Scientist: The target is an AsnC family protein from Paracoccus: MRPVFVQFRCVPGQTYAVADAIYEREIVSELYSTSGDYDLMAKVYIPEDEDVGHYLSENLFGIDGIMRTLTTMTFKAF

The starting nanobody, numbered sequentially, is: QVQLQESGGGLVQAGGSLRLSCAASGSSSSLIAMDWDRQAPGKQRELVATIFGSGGTYYADSVKGRFTISRDNAKNTVYLQMNSLKPEDTAVYYCNANVLTRDGNSREYWGQGTQVTVSS

The predicted pose of the binder on its target:
């Protein structure tokens, strides 16, 4: 399992509903509301043998209310 | 890569109707959302309507009940039906697509825009 960080921009007024839907997918270890160009940030653990884009698409990005995503890959924890 | 082409803009009298089309070409493994945005002269671009991959929709308050977004998957085309048009709806309308790429990021693709002018 390797962590990635995913930021979500949501349609106006739906950030909390989107956060609830993300949380229910049970693949997110941490989820925060954030300031700036994005509304939410999630820490997601991805199985080592999975394609990142495919895994995120199957588990997260079918949620209505998500406008944009930005995924930050990680390489090493210190 | 996704390319977007808007059409259907024009001049219409207040109270009239227009139907905008946004034809998408190119391959995409995962569509997150398609939007219509608009920008009037001297104003910031604003979100008008969104259709998600599931078929769910969102509308800005200023257009609720007057505008309808829809999609024809066979033609890879998104439509914006605009009824009861007002002079305040005068703007360039842009089609936008957000697509998940293999690296887990979404990428935005924009059309060139189509002018809608509503005369009183």

Colleague: Nothing here is measured; all structures and effects on binding are computed predictions.

Scientist: Would G to Y at position 104 be considered an affinity-maturing edit?

Colleague: No, it erodes predicted affinity. In the binder's CDR3, G104 hydrogen bonds through its backbone to target T71. With tyrosine, the binder finds no reliable placement, perhaps because the loop needs glycine's flexibility. The starting sequence remains the working design.

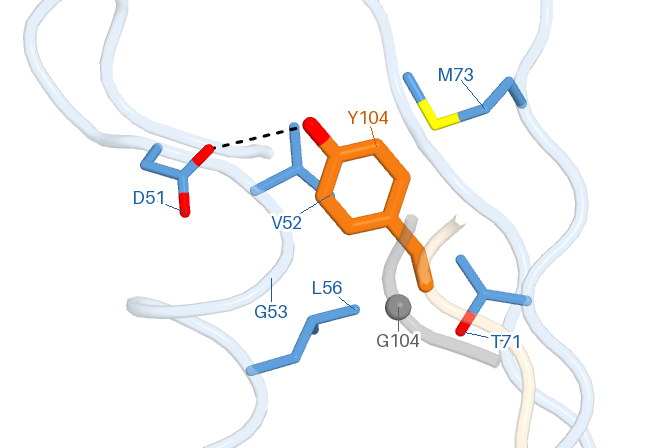
G to Y at binder position 104 near target V52, G53 and T71, with the old side chain gray, the new one orange and target residues blue. Throughout, dashed lines are the polar contacts of just the one model drawn; some don't hold up in repeat predictions, and the text doesn't count them.

Scientist: What verdict would you give I to L at position 32, A to V at 33 and N to S at 105?

Colleague: Very favourable; predicted binding rises sharply, and this becomes the working design. In CDR1, L32 keeps target I66 and adds R68, while V33 packs against target M67, where alanine only grazed I66. Binder S105 keeps the bond to target T71's backbone and adds L70. Better packing plausibly outweighs losing binder E108's salt bridge to target R68, though no single edit can take the credit.

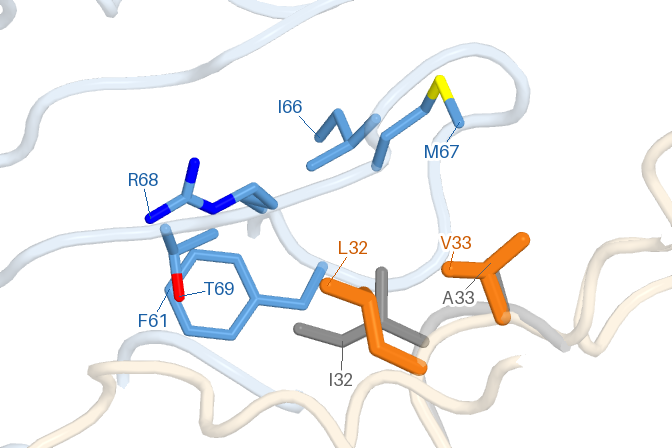
I to L at position 32 and A to V at 33, with target I66, M67 and R68.

Scientist: True or false: F to T at position 52, G to H at 56 and D to Q at 103 make a weaker binder.

Colleague: True, much weaker in the prediction, so we drop them. Binder T52 and H56 both hydrogen bond to target D64, but the CDR2 phenylalanine's packing on target V11 and G65 disappears. Binder position 103 also loses its backbone bond to target T71. The new polar contacts seem a poor trade.

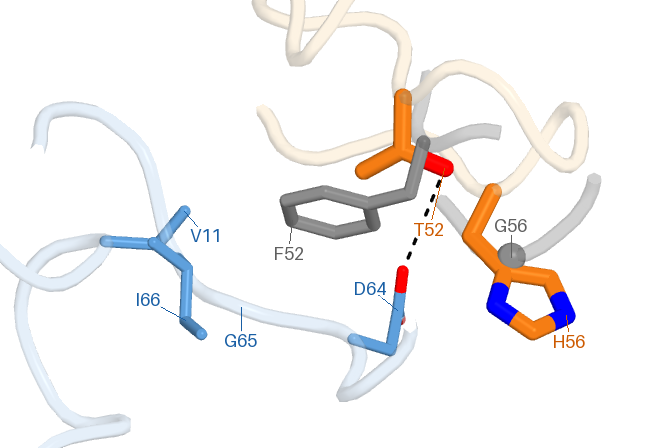
F to T at position 52 and G to H at 56, with target V11, D64 and G65.

Scientist: Is binding enhanced by S to Y at position 105 with S to G at 106?

Colleague: No, it is predicted to be greatly diminished, and we keep neither. These binder serines hydrogen bond along the target strand at T69 and T71. The candidate has no dependable docking position, which suggests that at least one serine helps anchor CDR3.

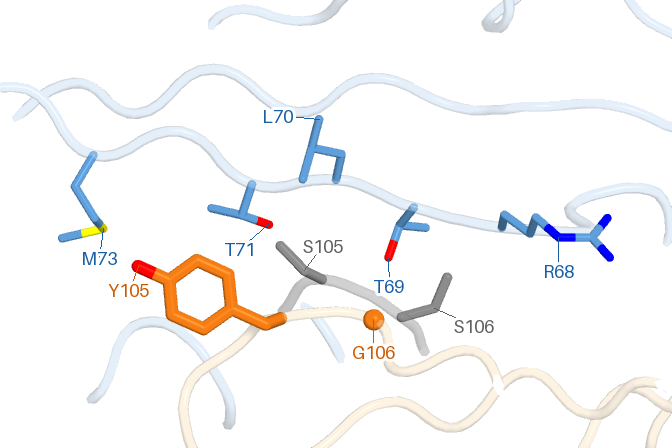
S to Y at position 105 and S to G at 106, with target T69, L70 and T71.

Scientist: Can you tell me whether S to N at position 30 with G to K at 53 improves or worsens binding?

Colleague: It improves modelled binding, and both join the working design. Neither binder position had a lasting contact. N30 still has none, but the long lysine reaches from CDR2 to hydrogen bond with S57 on the target's helix. Binder S105 also gains a backbone bond to target T71. Lysine is the likelier contributor, though it isn't tested alone.

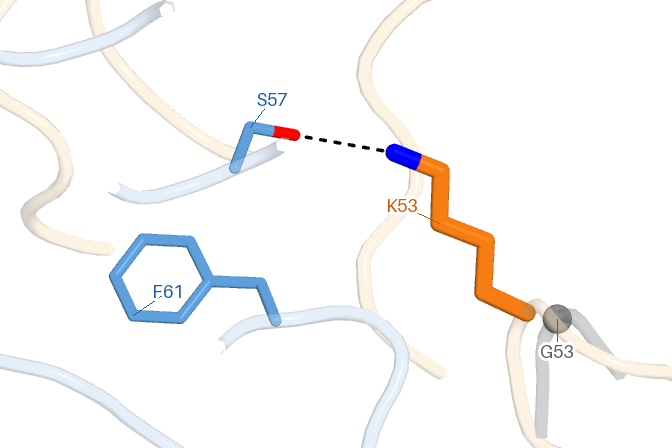
G to K at position 53, with target S57 and F61.

Scientist: Would G to F at position 104 count as affinity maturation?

Colleague: No, predicted affinity erodes badly, so glycine stays. The ring packs against target V52, G53 and T71, but the backbone bond to target T69 goes. Binder L32 also loses target I66 and R68, and binder K53 loses target S57. Accommodating the ring apparently shifts the other loops.

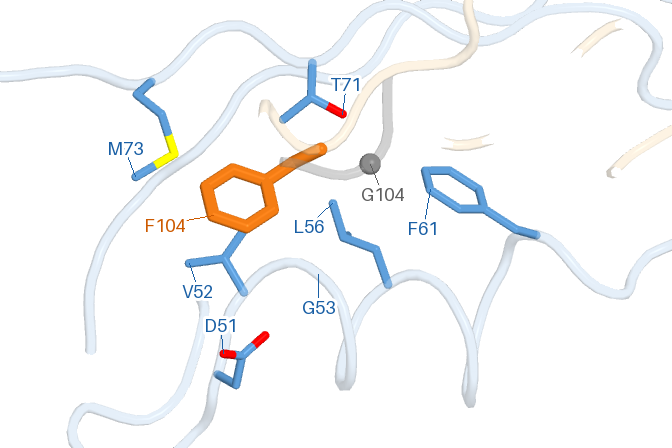
G to F at position 104, with target V52, G53 and T71.

Scientist: What is your verdict on F to V at position 52, S to N at 54 and G to R at 104?

Colleague: Very unfavourable; expected binding plunges, and none is kept. The edits touch binder F52's packing, S54's hydrogen bond to target D64 and G104's bonds to the target strand. No trustworthy complex emerges, so I can't divide the blame.

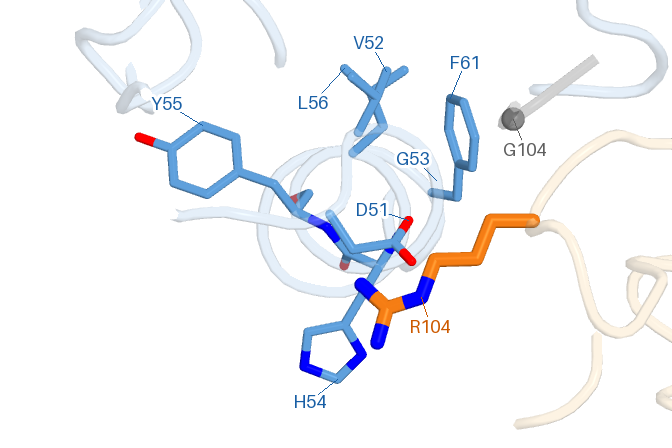
G to R at position 104, with the candidate laid onto the earlier design's pose near target D51, V52 and G53.

Scientist: True or false: T to A at position 50 weakens binding.

Colleague: False, it is predicted to bind more strongly and becomes the working design. This CDR2 threonine only brushed target M67. Alanine packs against it, and now binder D35 and F52 do too. Trimming a branched, polar side chain probably lets the methionine settle in.

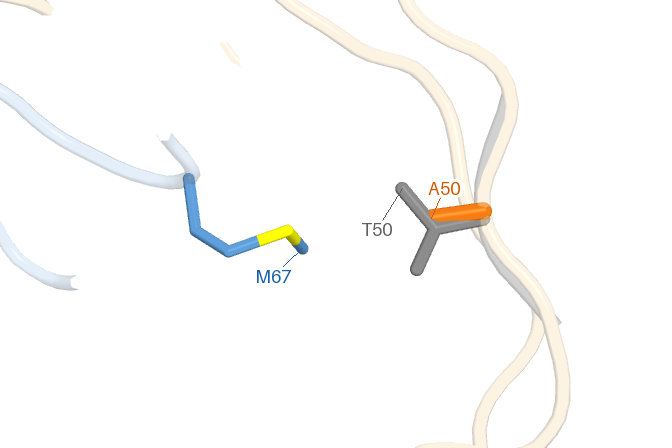
T to A at position 50, with target M67.

Scientist: Does the candidate with L to M at position 100 and G to N at 104 enhance binding?

Colleague: No, computed binding is much diminished, so both are discarded. Binder M100 packs on target F61 just as leucine did. N104 touches target T71 but loses T69, and binder R102, D103 and S105 all lose backbone bonds. That points toward position 104, without clearing the methionine.

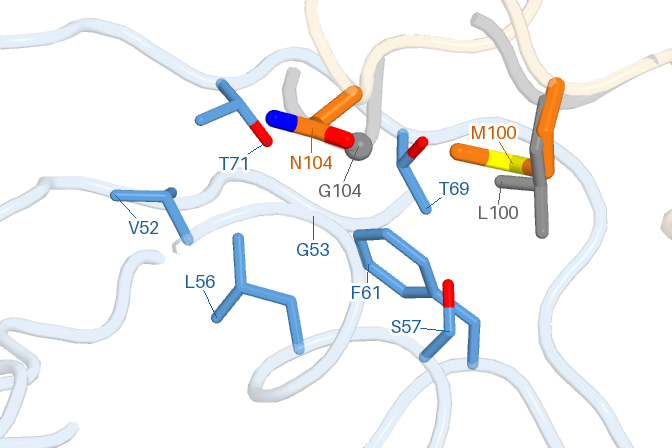
G to N at position 104 and L to M at 100, with target F61, T69 and T71.

Scientist: Does D to N at position 103 improve or worsen binding?

Colleague: Neither; it looks neutral in the prediction, and aspartate stays. Both binder residues bond to target T71 through their backbone, so the charge seems to matter little. Binder L32 loses target F61 at no evident cost.

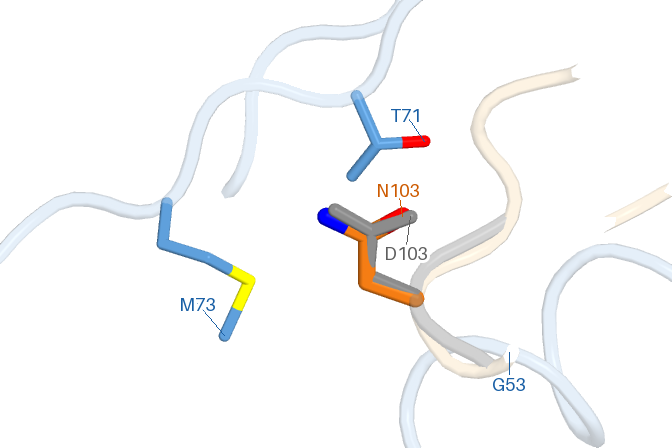
D to N at position 103, with target G53 and T71.

Scientist: Would G to R at position 104, on its own, mature affinity?

Colleague: No, predicted affinity falls, and we keep glycine. Arginine reaches the target helix, packing on G53 and L56 and hydrogen bonding to S57. However, its backbone lets go of target T71, and binder R102 loses its backbone bond to target G53. The loop's fit seems worth more than added side-chain contacts.

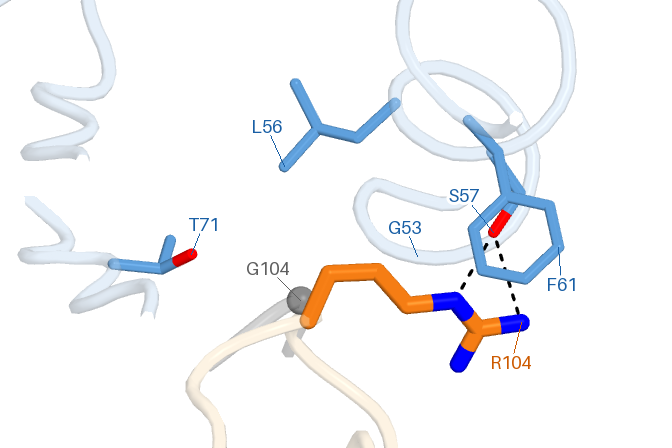
G to R at position 104, with target G53, L56 and S57.

Scientist: How would you judge S to P at position 105?

Colleague: Very unfavourable; modelled binding drops steeply, so serine remains. Proline packs on target L70 and T71, but it has neither a hydroxyl nor a backbone NH to donate. Serine's bonds to target T71 vanish, along with those from binder D103 and G104, probably because the rigid ring also reshapes the loop.

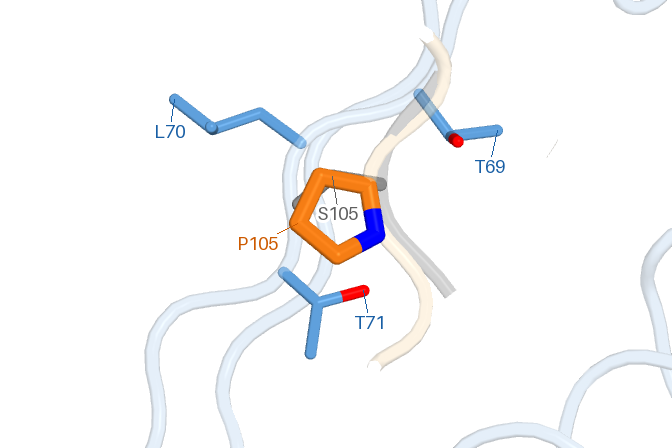
S to P at position 105, with target L70 and T71.

Scientist: True or false: L to I at position 32, V to A at 33 and S to T at 105 give a weaker binder.

Colleague: True, far weaker as predicted, and the working design stands. Binder I32 trades target R68 for T69, while A33 still touches target M67. Binder T105 keeps its side-chain bond to target T71, but its backbone bond goes, as does binder D103's. The edits are conservative, so exact shape appears to matter, though their effects can't be separated.

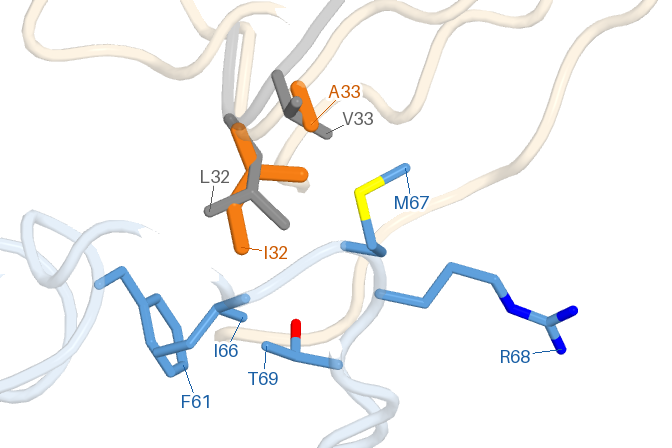
L to I at position 32 and V to A at 33, with target F61, I66, M67 and R68.

Scientist: Is binding enhanced by R to M at position 102, G to D at 104 and S to E at 106?

Colleague: No, expected binding is severely diminished, and we keep none. Binder M102 packs on target V52 in place of the backbone bond to target G53, while D104 and E106 make no stable contact. Binder E108 regains its salt bridge to target R68, which apparently can't make up for the lost strand bonds.

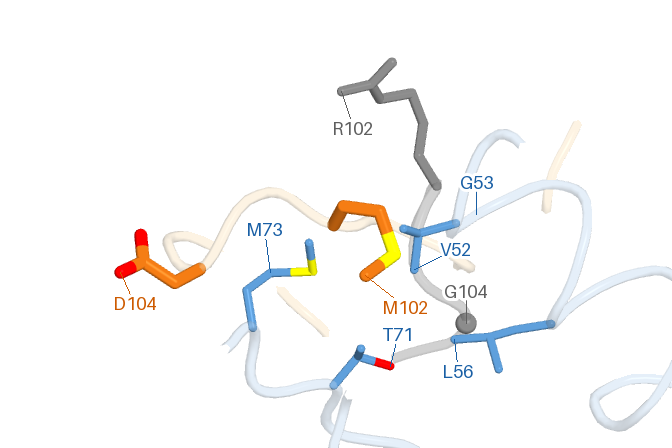
G to D at position 104 and R to M at 102, with the old binder laid onto the new pose near target V52, G53 and T71.

Scientist: Can you tell me whether S to N at position 106 helps or hurts?

Colleague: It hurts predicted binding greatly, so serine stays. Asparagine retains part of the bonding to target T69 and adds packing on R68. But binder N98 loses its bond to target M67's backbone, and binder S105 its backbone bond to target T71. The larger side chain may nudge CDR3 out of alignment.

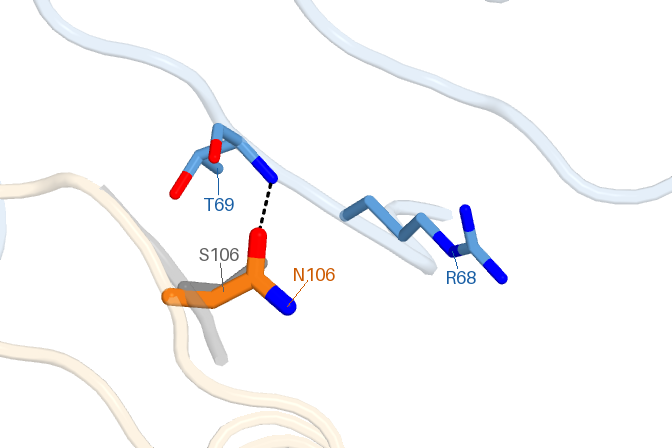
S to N at position 106, with target R68 and T69.

Scientist: Would F to G at position 52, G to Y at 104 and S to D at 105 be affinity-maturing?

Colleague: No, computed affinity erodes heavily, and they are dropped. The candidate removes the binder's ring from target V11 and M67 and replaces residues that bond to target T69 and T71. It has no credible bound arrangement, so the individual effects are unknown.

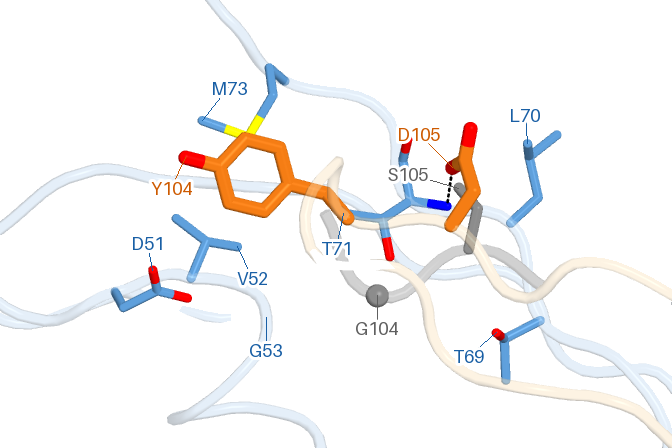
G to Y at position 104 and S to D at 105, with target T69, L70 and T71.

Scientist: Which design comes out best?

Colleague: The working design carrying N30, L32, V33, A50, K53 and S105. It is predicted to bind far better than the start, with a confidently modelled interface: QVQLQESGGGLVQAGGSLRLSCAASGSSSNLLVMDWDRQAPGKQRELVAAIFKSGGTYYADSVKGRFTISRDNAKNTVYLQMNSLKPEDTAVYYCNANVLTRDGSSREYWGQGTQVTVSS

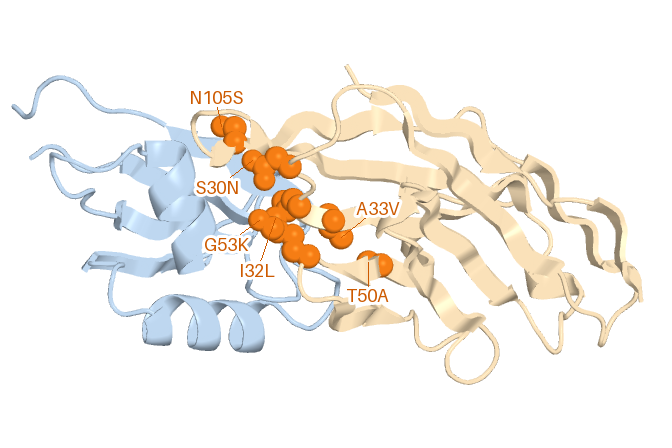
The whole final complex, with the target pale blue, the binder pale orange and side chains that differ from the start as orange spheres.

Scientist: So what does this target want from a binder?

Colleague: The predictions favor a CDR3 that hydrogen bonds closely along target T69 to T71, largely through backbone. That means glycine at binder position 104 and small serines at 105 and 106, while 103 accepts aspartate or asparagine.

They also favor snug nonpolar packing. Target M67 is cradled by binder V33, a small A50 and aromatic F52, which also covers target V11. Binder L32 lies against target F61, I66 and R68, and binder L100 against target F61. Around these, polar binder K53 and S54 reach target S57 and D64.

Avoid adding a side chain at binder position 104, proline at 105 or a larger residue at 106. Be wary of shrinking F52 too, although that only appears alongside other edits. New contacts tend not to pay in these predictions when they cost the hydrogen bonds to the target's strand.